# Side-chain edits in a minibinder against an Obtectomera endonuclease-reverse transcriptase

The site on this endonuclease-reverse transcriptase from Obtectomera posed a mixed chemical problem. A strand offering backbone hydrogen bonds lay beside aliphatic and aromatic side chains, with both acidic and basic residues nearby. A binder had to cover the nonpolar surface while accommodating charges of either sign.

The target sequence, possibly a single domain of the protein, was: MDGQFQLLFDKMKIEMQNQTIELTNTILDKMEEKLKPILEENKILKLKVEKLEKKVERLERDKRSNNVIIHGLAEREQSTLELIECIKKCFLDELDITIENYEINKIHRIGIRNKNQKPRPTLLSLVSGWKKTEETEESYI

The starting 67-residue minibinder was: MKFPELFEDFPYKRGSDFPAVYIEDDDGERAYLYLVNKKTGTLIVIEADADGNKLLERILRRLLRRQ

Here is the predicted structure of the unmutated complex.
């Protein structure tokens, strides 16, 4: 009697272990099936983000490539309009370069006025592609 | 500042006929264009960092084309 009962328990235990293994494998397979597309999309999105970050860095660098700082320009202006005229005269007199108002993106003195009369530097930002084509592709027409 | 070496890289001699001197710092991080007004002796310096070199290059190219 006890031997037959123990054999039945042993067979039931083995079958329960087999069902547990099979259920576990089925769950793992379903989880993997659901995770694969998410992981693939995550990989694609990471690559896209990296590409966009590189593009933003390049665009920001190109934006700054239009700026110069001018030192030694006498601080005689009383307005931004007068500073523009000073810069235009400086470029014409010293460089023989004509700058039109539409070519200037931004212009201002940098920092706090020094009573020792050393002129503050001037930030000059010119438009993108300023005079680029005049030097290289006159033949376009 | 490598003033004499950089000046020899230009097609123009340093002297009375050239109003400008181009200099890069030792790191190549900044470039400077020195302009001397021959009538007043006034010194003007145009500074560009590595990102602004394209604008300074255009200024230099126009200055050189005046010859």
């Amino acid at each position: 009697m006890d031997g037959q009962f123990q054999l039945l328990f042993d067979k039931m235990k083995i079958e329960m272990q087999n069902q547990t293994i099979e259920l576990t494998n089925t769950i793992l397979d379903k989880m993997e099936e659901k995770l694969k597309p998410i992981l693939e999309e995550n990989k694609i999105l990471k690559l896209k983000v990296e590409k966009l970050e590189k593009k933003v860095e390049r665009l920001e660098r190109d934006k700054r490539s239009n700026n110069v700082i001018i030192h030694g320009l006498a601080e005689r202006e009383q307005s931004t309009l007068e500073l523009i005229e000073c810069i235009k005269k400086c470029f014409l007199d010293e460089l023989d370069i004509t700058i039109e108002n539409y070519e200037i993106n931004k212009i201002h003195r940098i920092g706090i006025r020094n009573k020792n009369q050393k002129p503050r530097p001037t930030l000059l930002s010119l438009v993108s592609g300023w005079k680029k084509t005049e030097e290289t592709e006159e033949s376009y027409i | 500042m490598k003033f004499p070496e950089l000046f020899e890289d230009f097609p123009y001699k340093r002297g009375s006929d050239f109003p400008a001197v181009y200099i890069e710092d030792d790191d190549g991080e900044r470039a400077y264009l020195y302009l001397v007004n021959k009538k007043t002796g006034t010194l003007i310096v145009i500074e560009a960092d590595a990102d602004g070199n394209k604008l300074l290059e255009r200024i230099l190219r126009r200055l050189l084309r005046r010859q």

Every structure and binding outcome described here was predicted by computation, and none was measured.

At the start, binder strand 3 paired with the target strand at I69 and H71, while binder helix 2 lay across target F91, L95, I97 and W130. Each mutant was made from the current lead, the best binder up to that point, and compared with it.

## 1. G52S and I59M

Binder loop residue G52 grazed target R64, S65 and N67, and I59 in helix 2 rested against target F91, L95 and W130. When G52S and I59M were applied, binding was predicted to strengthen, and both edits were carried forward.

The serine met target S65 and hydrogen-bonded to the N67 backbone, while the methionine kept the isoleucine's partners and added target I97. A better anchored loop, a longer nonpolar reach or both could explain the gain.

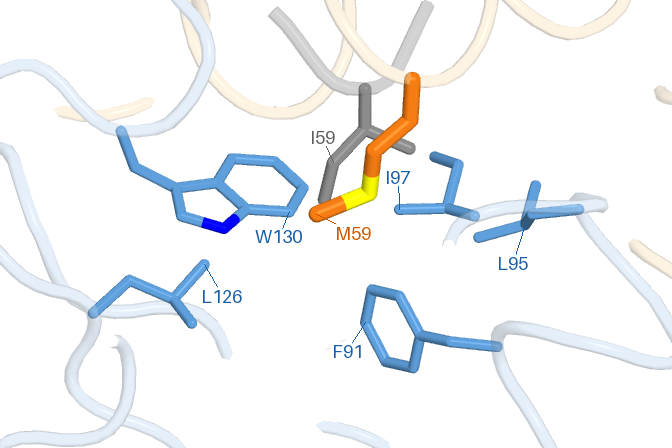
I59M beside target F91, L95, I97, L126 and W130, with the old side chain in gray, the new one in orange and target residues in blue. In every panel, a dashed line is a polar contact in that particular model; a bond that most other predictions lack is treated as absent in the text.

## 2. L43A and A48E

In binder strand 3, L43 made only light contact with target H71 and G72, as did A48 with target V68. Compared with the current lead, the mutant carrying L43A and A48E showed a large loss of predicted affinity and was discarded.

Neither new side chain engaged the target closely, and binder S52 lost its hydrogen bond to target N67. A carboxylate beside nonpolar target V68 may have been costly, or the leucine may have supported the binder's own fold.

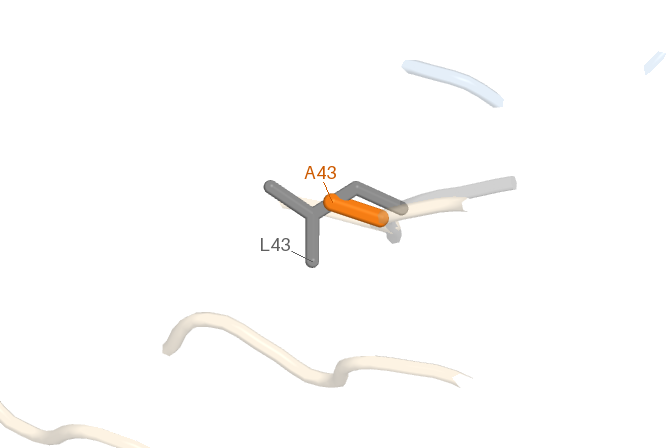
L43A, with no target residue near enough to be drawn.

## 3. L35A and R65L

Binder L35 in strand 2 lay against target L95, and R65 in helix 2 formed a salt bridge with target E138. The computed effect of L35A and R65L was to weaken binding, so the lead was unchanged.

The alanine still touched target L95, although binder M59 no longer did, and the new leucine only brushed target E138. The missing charge pair and thinner nonpolar cover were both plausible causes.

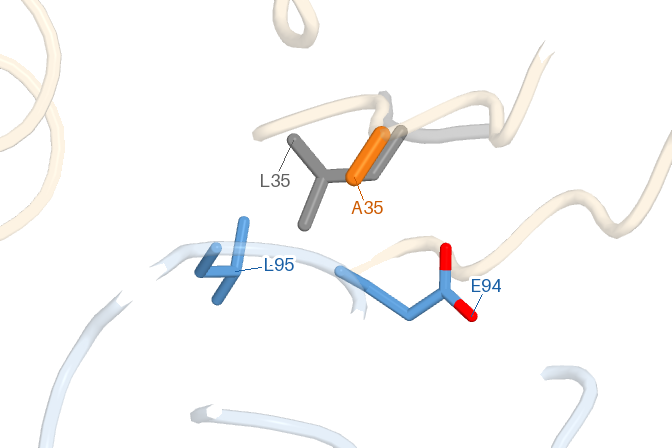
L35A beside target E94 and L95.

## 4. S52G and L55Q

Binder S52 contacted target S65 and the N67 backbone, while L55 in helix 2 sat against target N66 and V68. The mutant bearing S52G and L55Q was predicted to hold the target far less well than the current lead and was dropped.

The return to glycine removed the hydrogen bond, and the glutamine left target V68, merely skimming S65, N66 and W130. The mutant probably suffered from giving up a loop anchor and a hydrophobic contact together, though their shares were unresolved.

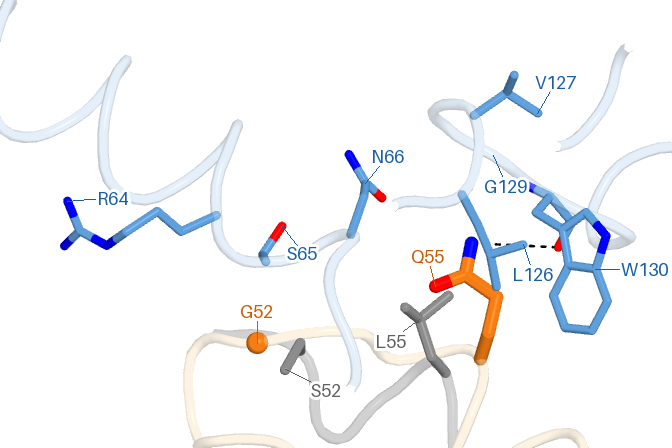
L55Q and S52G among target R64, S65, N66, L126 and W130.

## 5. P11E and R58E

Binder loop residue P11 had no stable target contact. R58 in helix 2 hydrogen-bonded to the target W130 backbone and paired with target E135, while lying against the like-charged target K132. With P11E and R58E applied, binding was expected to weaken, and neither edit was kept.

Binder E11 found no partner, and E58 only grazed target W130 and K131. Binder R61 also lost its salt bridge to target E135, suggesting that the charge reversal disturbed a shared network.

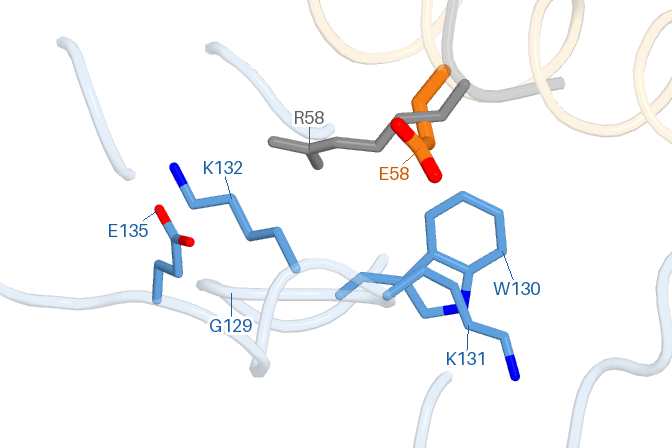
R58E near target W130, K131, K132 and E135.

## 6. L35Y and V45H

Binder L35 touched target L95, and V45 in strand 3 lay against target H71, with a hydrogen bond joining their backbones. Relative to the current lead, the mutant carrying L35Y and V45H showed a steep fall in computed affinity and was set aside.

The tyrosine contacted target E94 instead of L95. The histidine kept the backbone pairing and added a hydrogen bond to target H71, but binder I44 left target C90. The larger polar rings may have fitted poorly despite the extra bond.

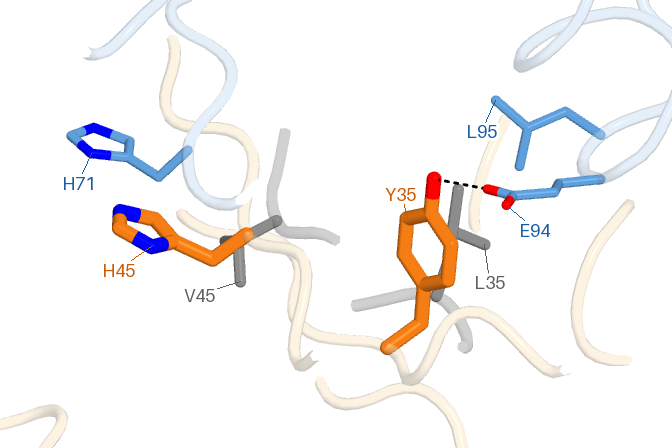
V45H and L35Y with target H71, E94 and L95.

## 7. E8P and A48L

Binder E8 in helix 1 formed a salt bridge with target K118, and A48 lightly touched target V68. The predicted effect of E8P and A48L was to weaken binding greatly, and the lead stood.

The proline had no lasting target contact, the leucine only brushed target N67, and binder D51 lost its salt bridge to target R64. Proline may have distorted the helix, or leucine may have displaced strand 3, where binder I46 lost contact with target I70.

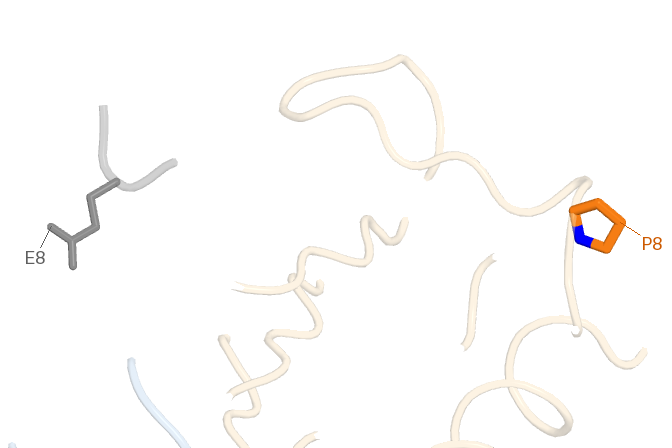
E8P with the old binder laid onto the new pose and no target residue close enough to draw.

## 8. S52D and R61E

Binder S52 engaged target S65 and N67, and binder R61 in helix 2 paired with target E135. The mutant bearing S52D and R61E was modelled as binding less well than the current lead and was not retained.

The aspartate only skimmed target S65, and the glutamate target T133. Both original polar interactions disappeared, as did the salt bridge from binder D51 to target R64, which together probably accounted for the decline.

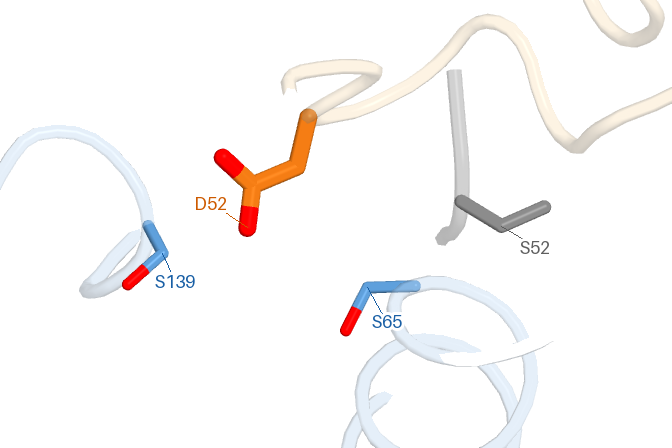
S52D near target S65 and S139, with the old binder laid onto the new pose.

## 9. E47L

Binder E47 in strand 3 paired with the backbone of target I69, rested against that residue and hydrogen-bonded to target H71. When E47L was applied, binding was predicted to weaken sharply, and the edit was rejected.

The mutant could not be placed reliably on the target, so its contacts offered no explanation. Leucine cannot form a side-chain hydrogen bond, and the link to target H71 may have helped to align the strands.

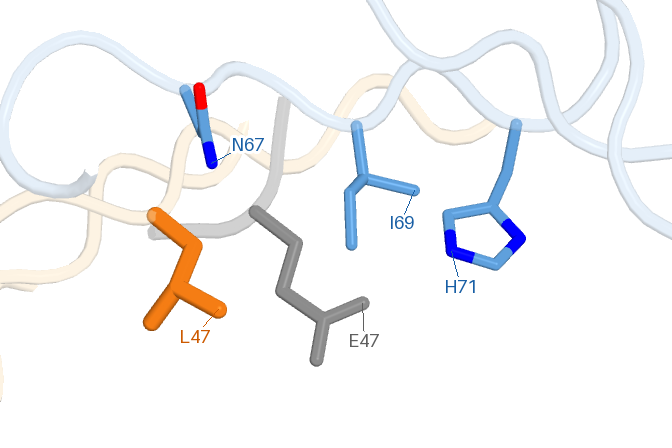
E47L with target N67, I69 and H71.

## 10. E47D

E47D shortened the same binder glutamate, which touched target I69 and H71, by one methylene while preserving its charge. Compared with the current lead, this mutant showed a large loss of predicted affinity, so glutamate stayed.

Aspartate kept the hydrogen bonds but no longer packed against target I69. Taken with E47L, this suggested that the position needed both the length and the polar tip of glutamate.

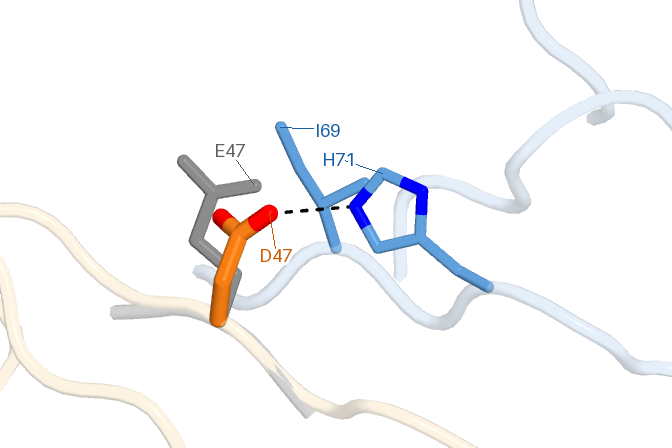
E47D beside target I69 and H71.

## 11. K39Y

Binder loop residue K39 lay near the like-charged target K89. The computed effect of K39Y was to leave binding about as it was, and the edit was not adopted.

The tyrosine made no stable target contact, and the salt bridges from binder E8 to target K118 and binder R58 to target E135 were lost. Any relief of repulsion was apparently small or offset.

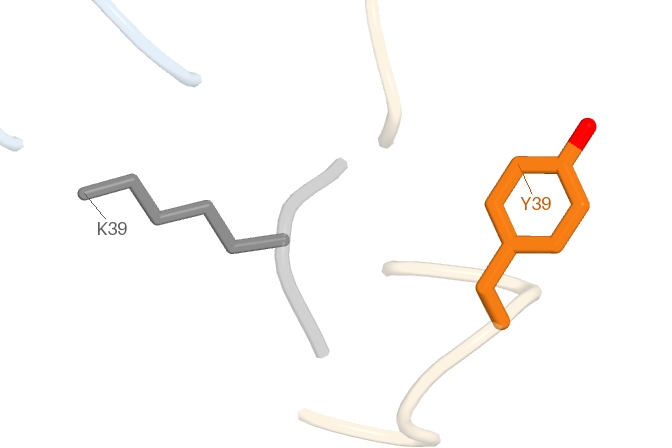
K39Y with the old binder laid onto the new pose and no target residue within drawing range.

## 12. F18K

Binder F18 sat in a loop without a consistent target partner. The mutant bearing F18K was predicted to hold the target better than the current lead and replaced it.

The lysine hydrogen-bonded to the backbone of target D93, while binder I44 gained contact with target G72 and binder L55 with target W130. The benefit may have come from the new bond or from better seating overall.

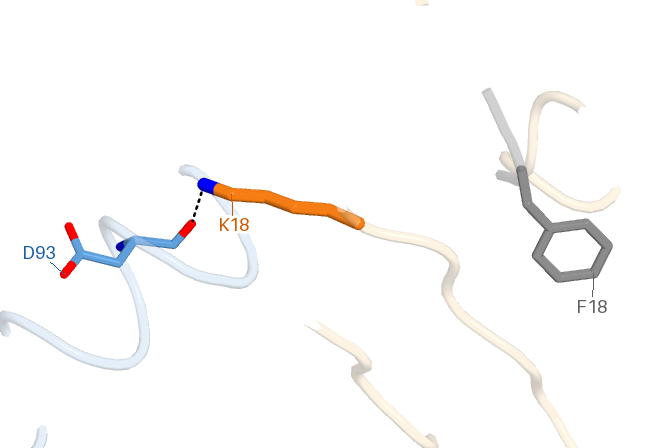
F18K near target D93, with the old binder laid onto the new pose.

## 13. R62L and L63F

In helix 2 of the current lead, R62 only grazed target I97 and K131, and L63 rested on target L95. With R62L and L63F applied, binding was expected to strengthen, and both edits were carried forward.

The new leucine packed against target I97, K131 and E134, the phenylalanine stayed on target L95, and binder R58 settled against target W130 and E135. Fuller nonpolar coverage was a likely reason, although neither edit was tested alone.

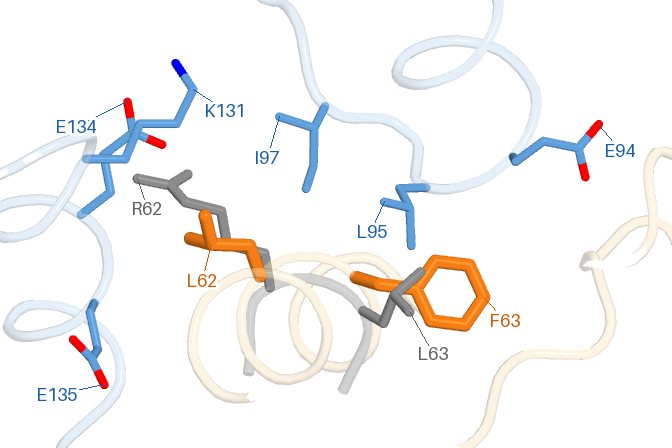
R62L and L63F among target L95, I97, K131 and E134.

## 14. K38Q and L62E

Binder loop residue K38 had no lasting target contact, whereas L62 touched target I97, K131 and E134. Against the current lead, the mutant carrying K38Q and L62E showed lower computed affinity and was discarded.

The glutamine remained unengaged. The glutamate kept target I97 and K131 but lost E134, and binder R58 lost its salt bridge to target E135. An acid probably suited this spot poorly, given the nearby isoleucine and glutamates.

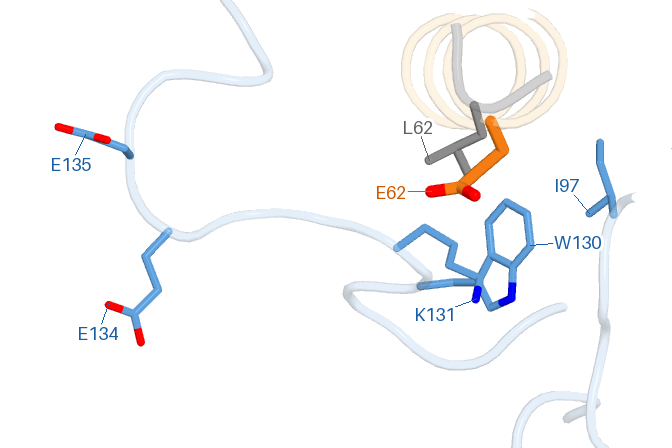
L62E near target I97, K131, E134 and E135.

## 15. F63V and R66H

Binder F63 lay on target L95, and R66 in helix 2 touched target D96 and hydrogen-bonded to its backbone. The predicted effect of F63V and R66H was to weaken binding, and the lead was kept.

The valine still reached target L95, but binder M59 did not. The histidine retained the hydrogen bond without the packing. The shorter side chains may have loosened this end of the helix.

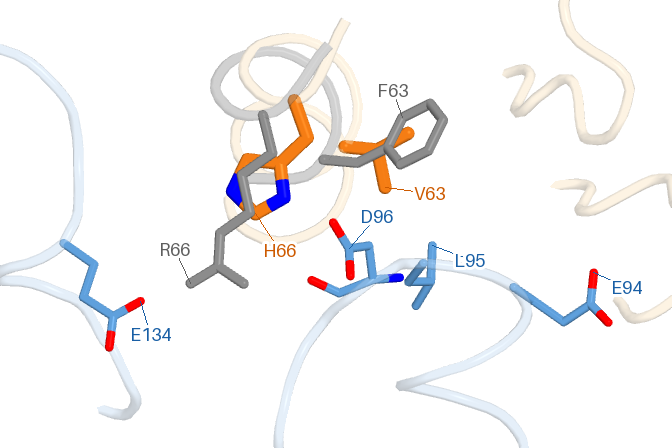
R66H and F63V with target E94, L95, D96 and E134.

## 16. F10I and R66H

Binder loop residue F10 had no regular target partner, while R66 engaged target D96. The mutant bearing F10I and R66H was modelled as binding less well than the current lead and was dropped.

The isoleucine made no stable contact. This time the histidine packed against target D96 without the hydrogen bond, and binder M59 again left target L95. Two declines sharing R66H suggested a preference for arginine beside this acidic residue, without isolating it.

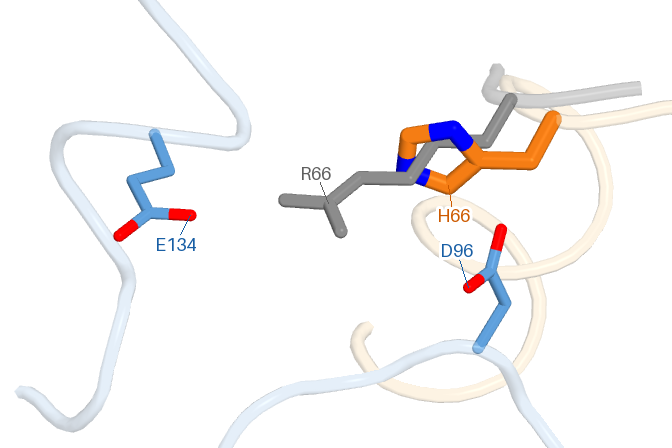
R66H near target D96 and E134.

## 17. L35V and R58E

Binder L35 touched target L95, and R58 engaged target W130, K132 and E135. When L35V and R58E were applied, binding was predicted to weaken, and neither edit was retained.

The valine kept target L95, but the glutamate retained only packing against target W130, and binder R65 lost its salt bridge to target E138. Lost polar interactions along the helix were a plausible cause, though the smaller valine may have contributed.

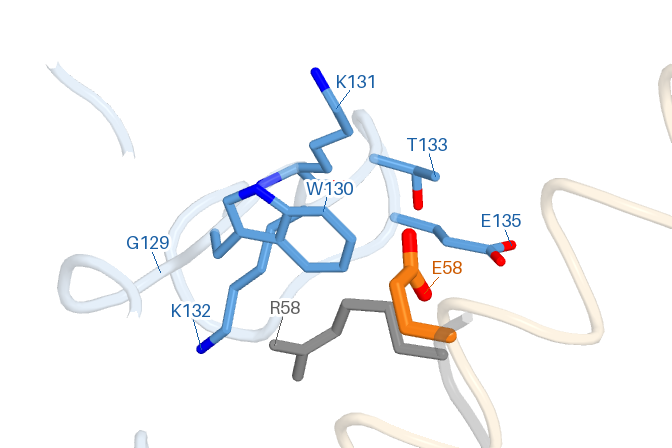
R58E among target W130, K131, K132, T133 and E135.

## 18. A48F and D51E

Binder A48 brushed target V68, and loop residue D51 formed a salt bridge with target R64. Compared with the current lead, the mutant carrying A48F and D51E showed a loss of predicted affinity and was set aside.

The phenylalanine packed against target V68, and the glutamate paired with target R61 and R64. However, binder S52 lost its bond to target N67, and binder M59 left target L95. The added bulk may have bought local contacts at the expense of the wider fit.

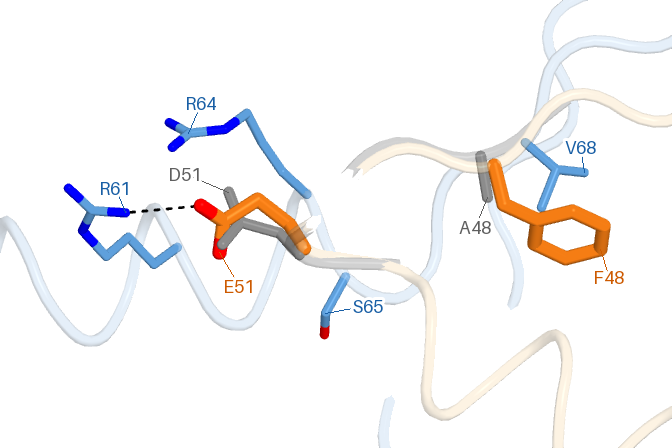
D51E and A48F with target R61, R64, S65 and V68.

## 19. R58E

R58E alone replaced the binder arginine that bonded to the target W130 backbone, lay against target K132 and paired with target E135. Its computed effect was to weaken binding, so arginine stayed.

The glutamate only skimmed target W130, K131 and K132, forming no salt bridge with either lysine. Arginine's reach, hydrogen bond and charge pairing apparently outweighed any repulsion from target K132, consistent with mutants 5 and 17.

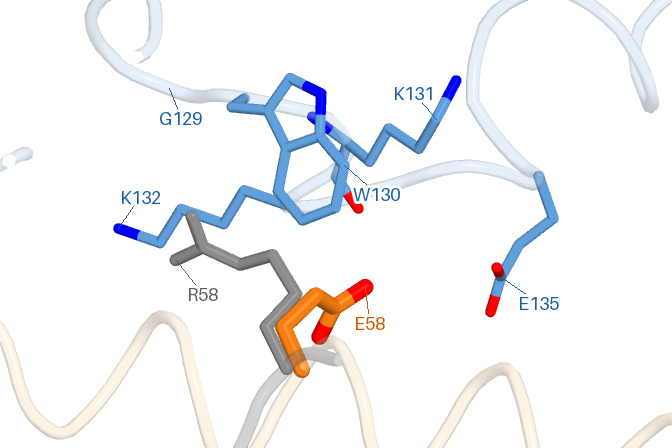
R58E beside target G129, W130, K131, K132 and E135.

## The final design and what the predictions favored

The best design was mutant 13, which carried F18K, G52S, I59M, R62L and L63F. It was predicted to bind far better than the starting design, and its interface was modelled with confidence.

Its sequence was: MKFPELFEDFPYKRGSDKPAVYIEDDDGERAYLYLVNKKTGTLIVIEADADSNKLLERMLRLFLRRQ

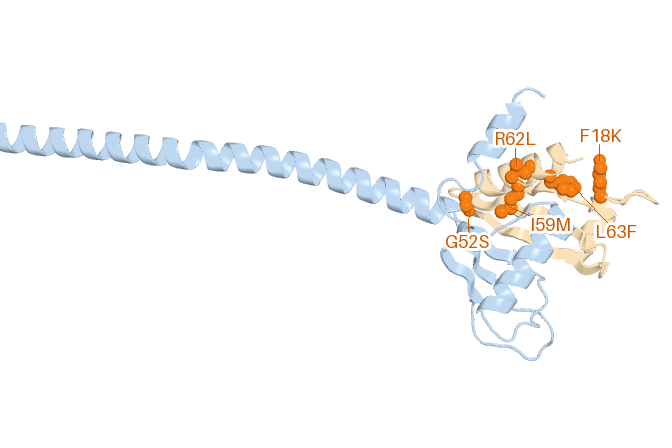
The whole final complex, with the target in pale blue, the binder in pale orange and side chains that differ from the start as orange spheres.

The predictions favored a binder strand, residues 44 to 47, laid along target V68 to G72. The clearest requirement was glutamate at binder position 47, long enough to lie on target I69 while bonding to H71. Next to it, the best design kept a small alanine at 48, then aspartate at 51 facing target R64 and serine at 52 bonding to the target N67 backbone.

Over the hydrophobic surface formed by target V68, F91, L95, I97 and W130, they favored substantial nonpolar side chains: binder L35, L55, M59, L62 and F63. Around these, binder arginines at 58, 61, 65 and 66 met target E135, E138 and D96. Lysine was also preferred to phenylalanine at binder position 18, although its bond to target D93 was not among the final contacts.

The predictions disfavored shortening binder E47 or making it nonpolar, and reversing the charge at 58. Less certainly, because the edits came in pairs, they argued against larger residues at binder positions 45 and 48, polar or acidic ones at 55 and 62, acids at 52 and 61, and shorter side chains at 35, 63, 65 and 66.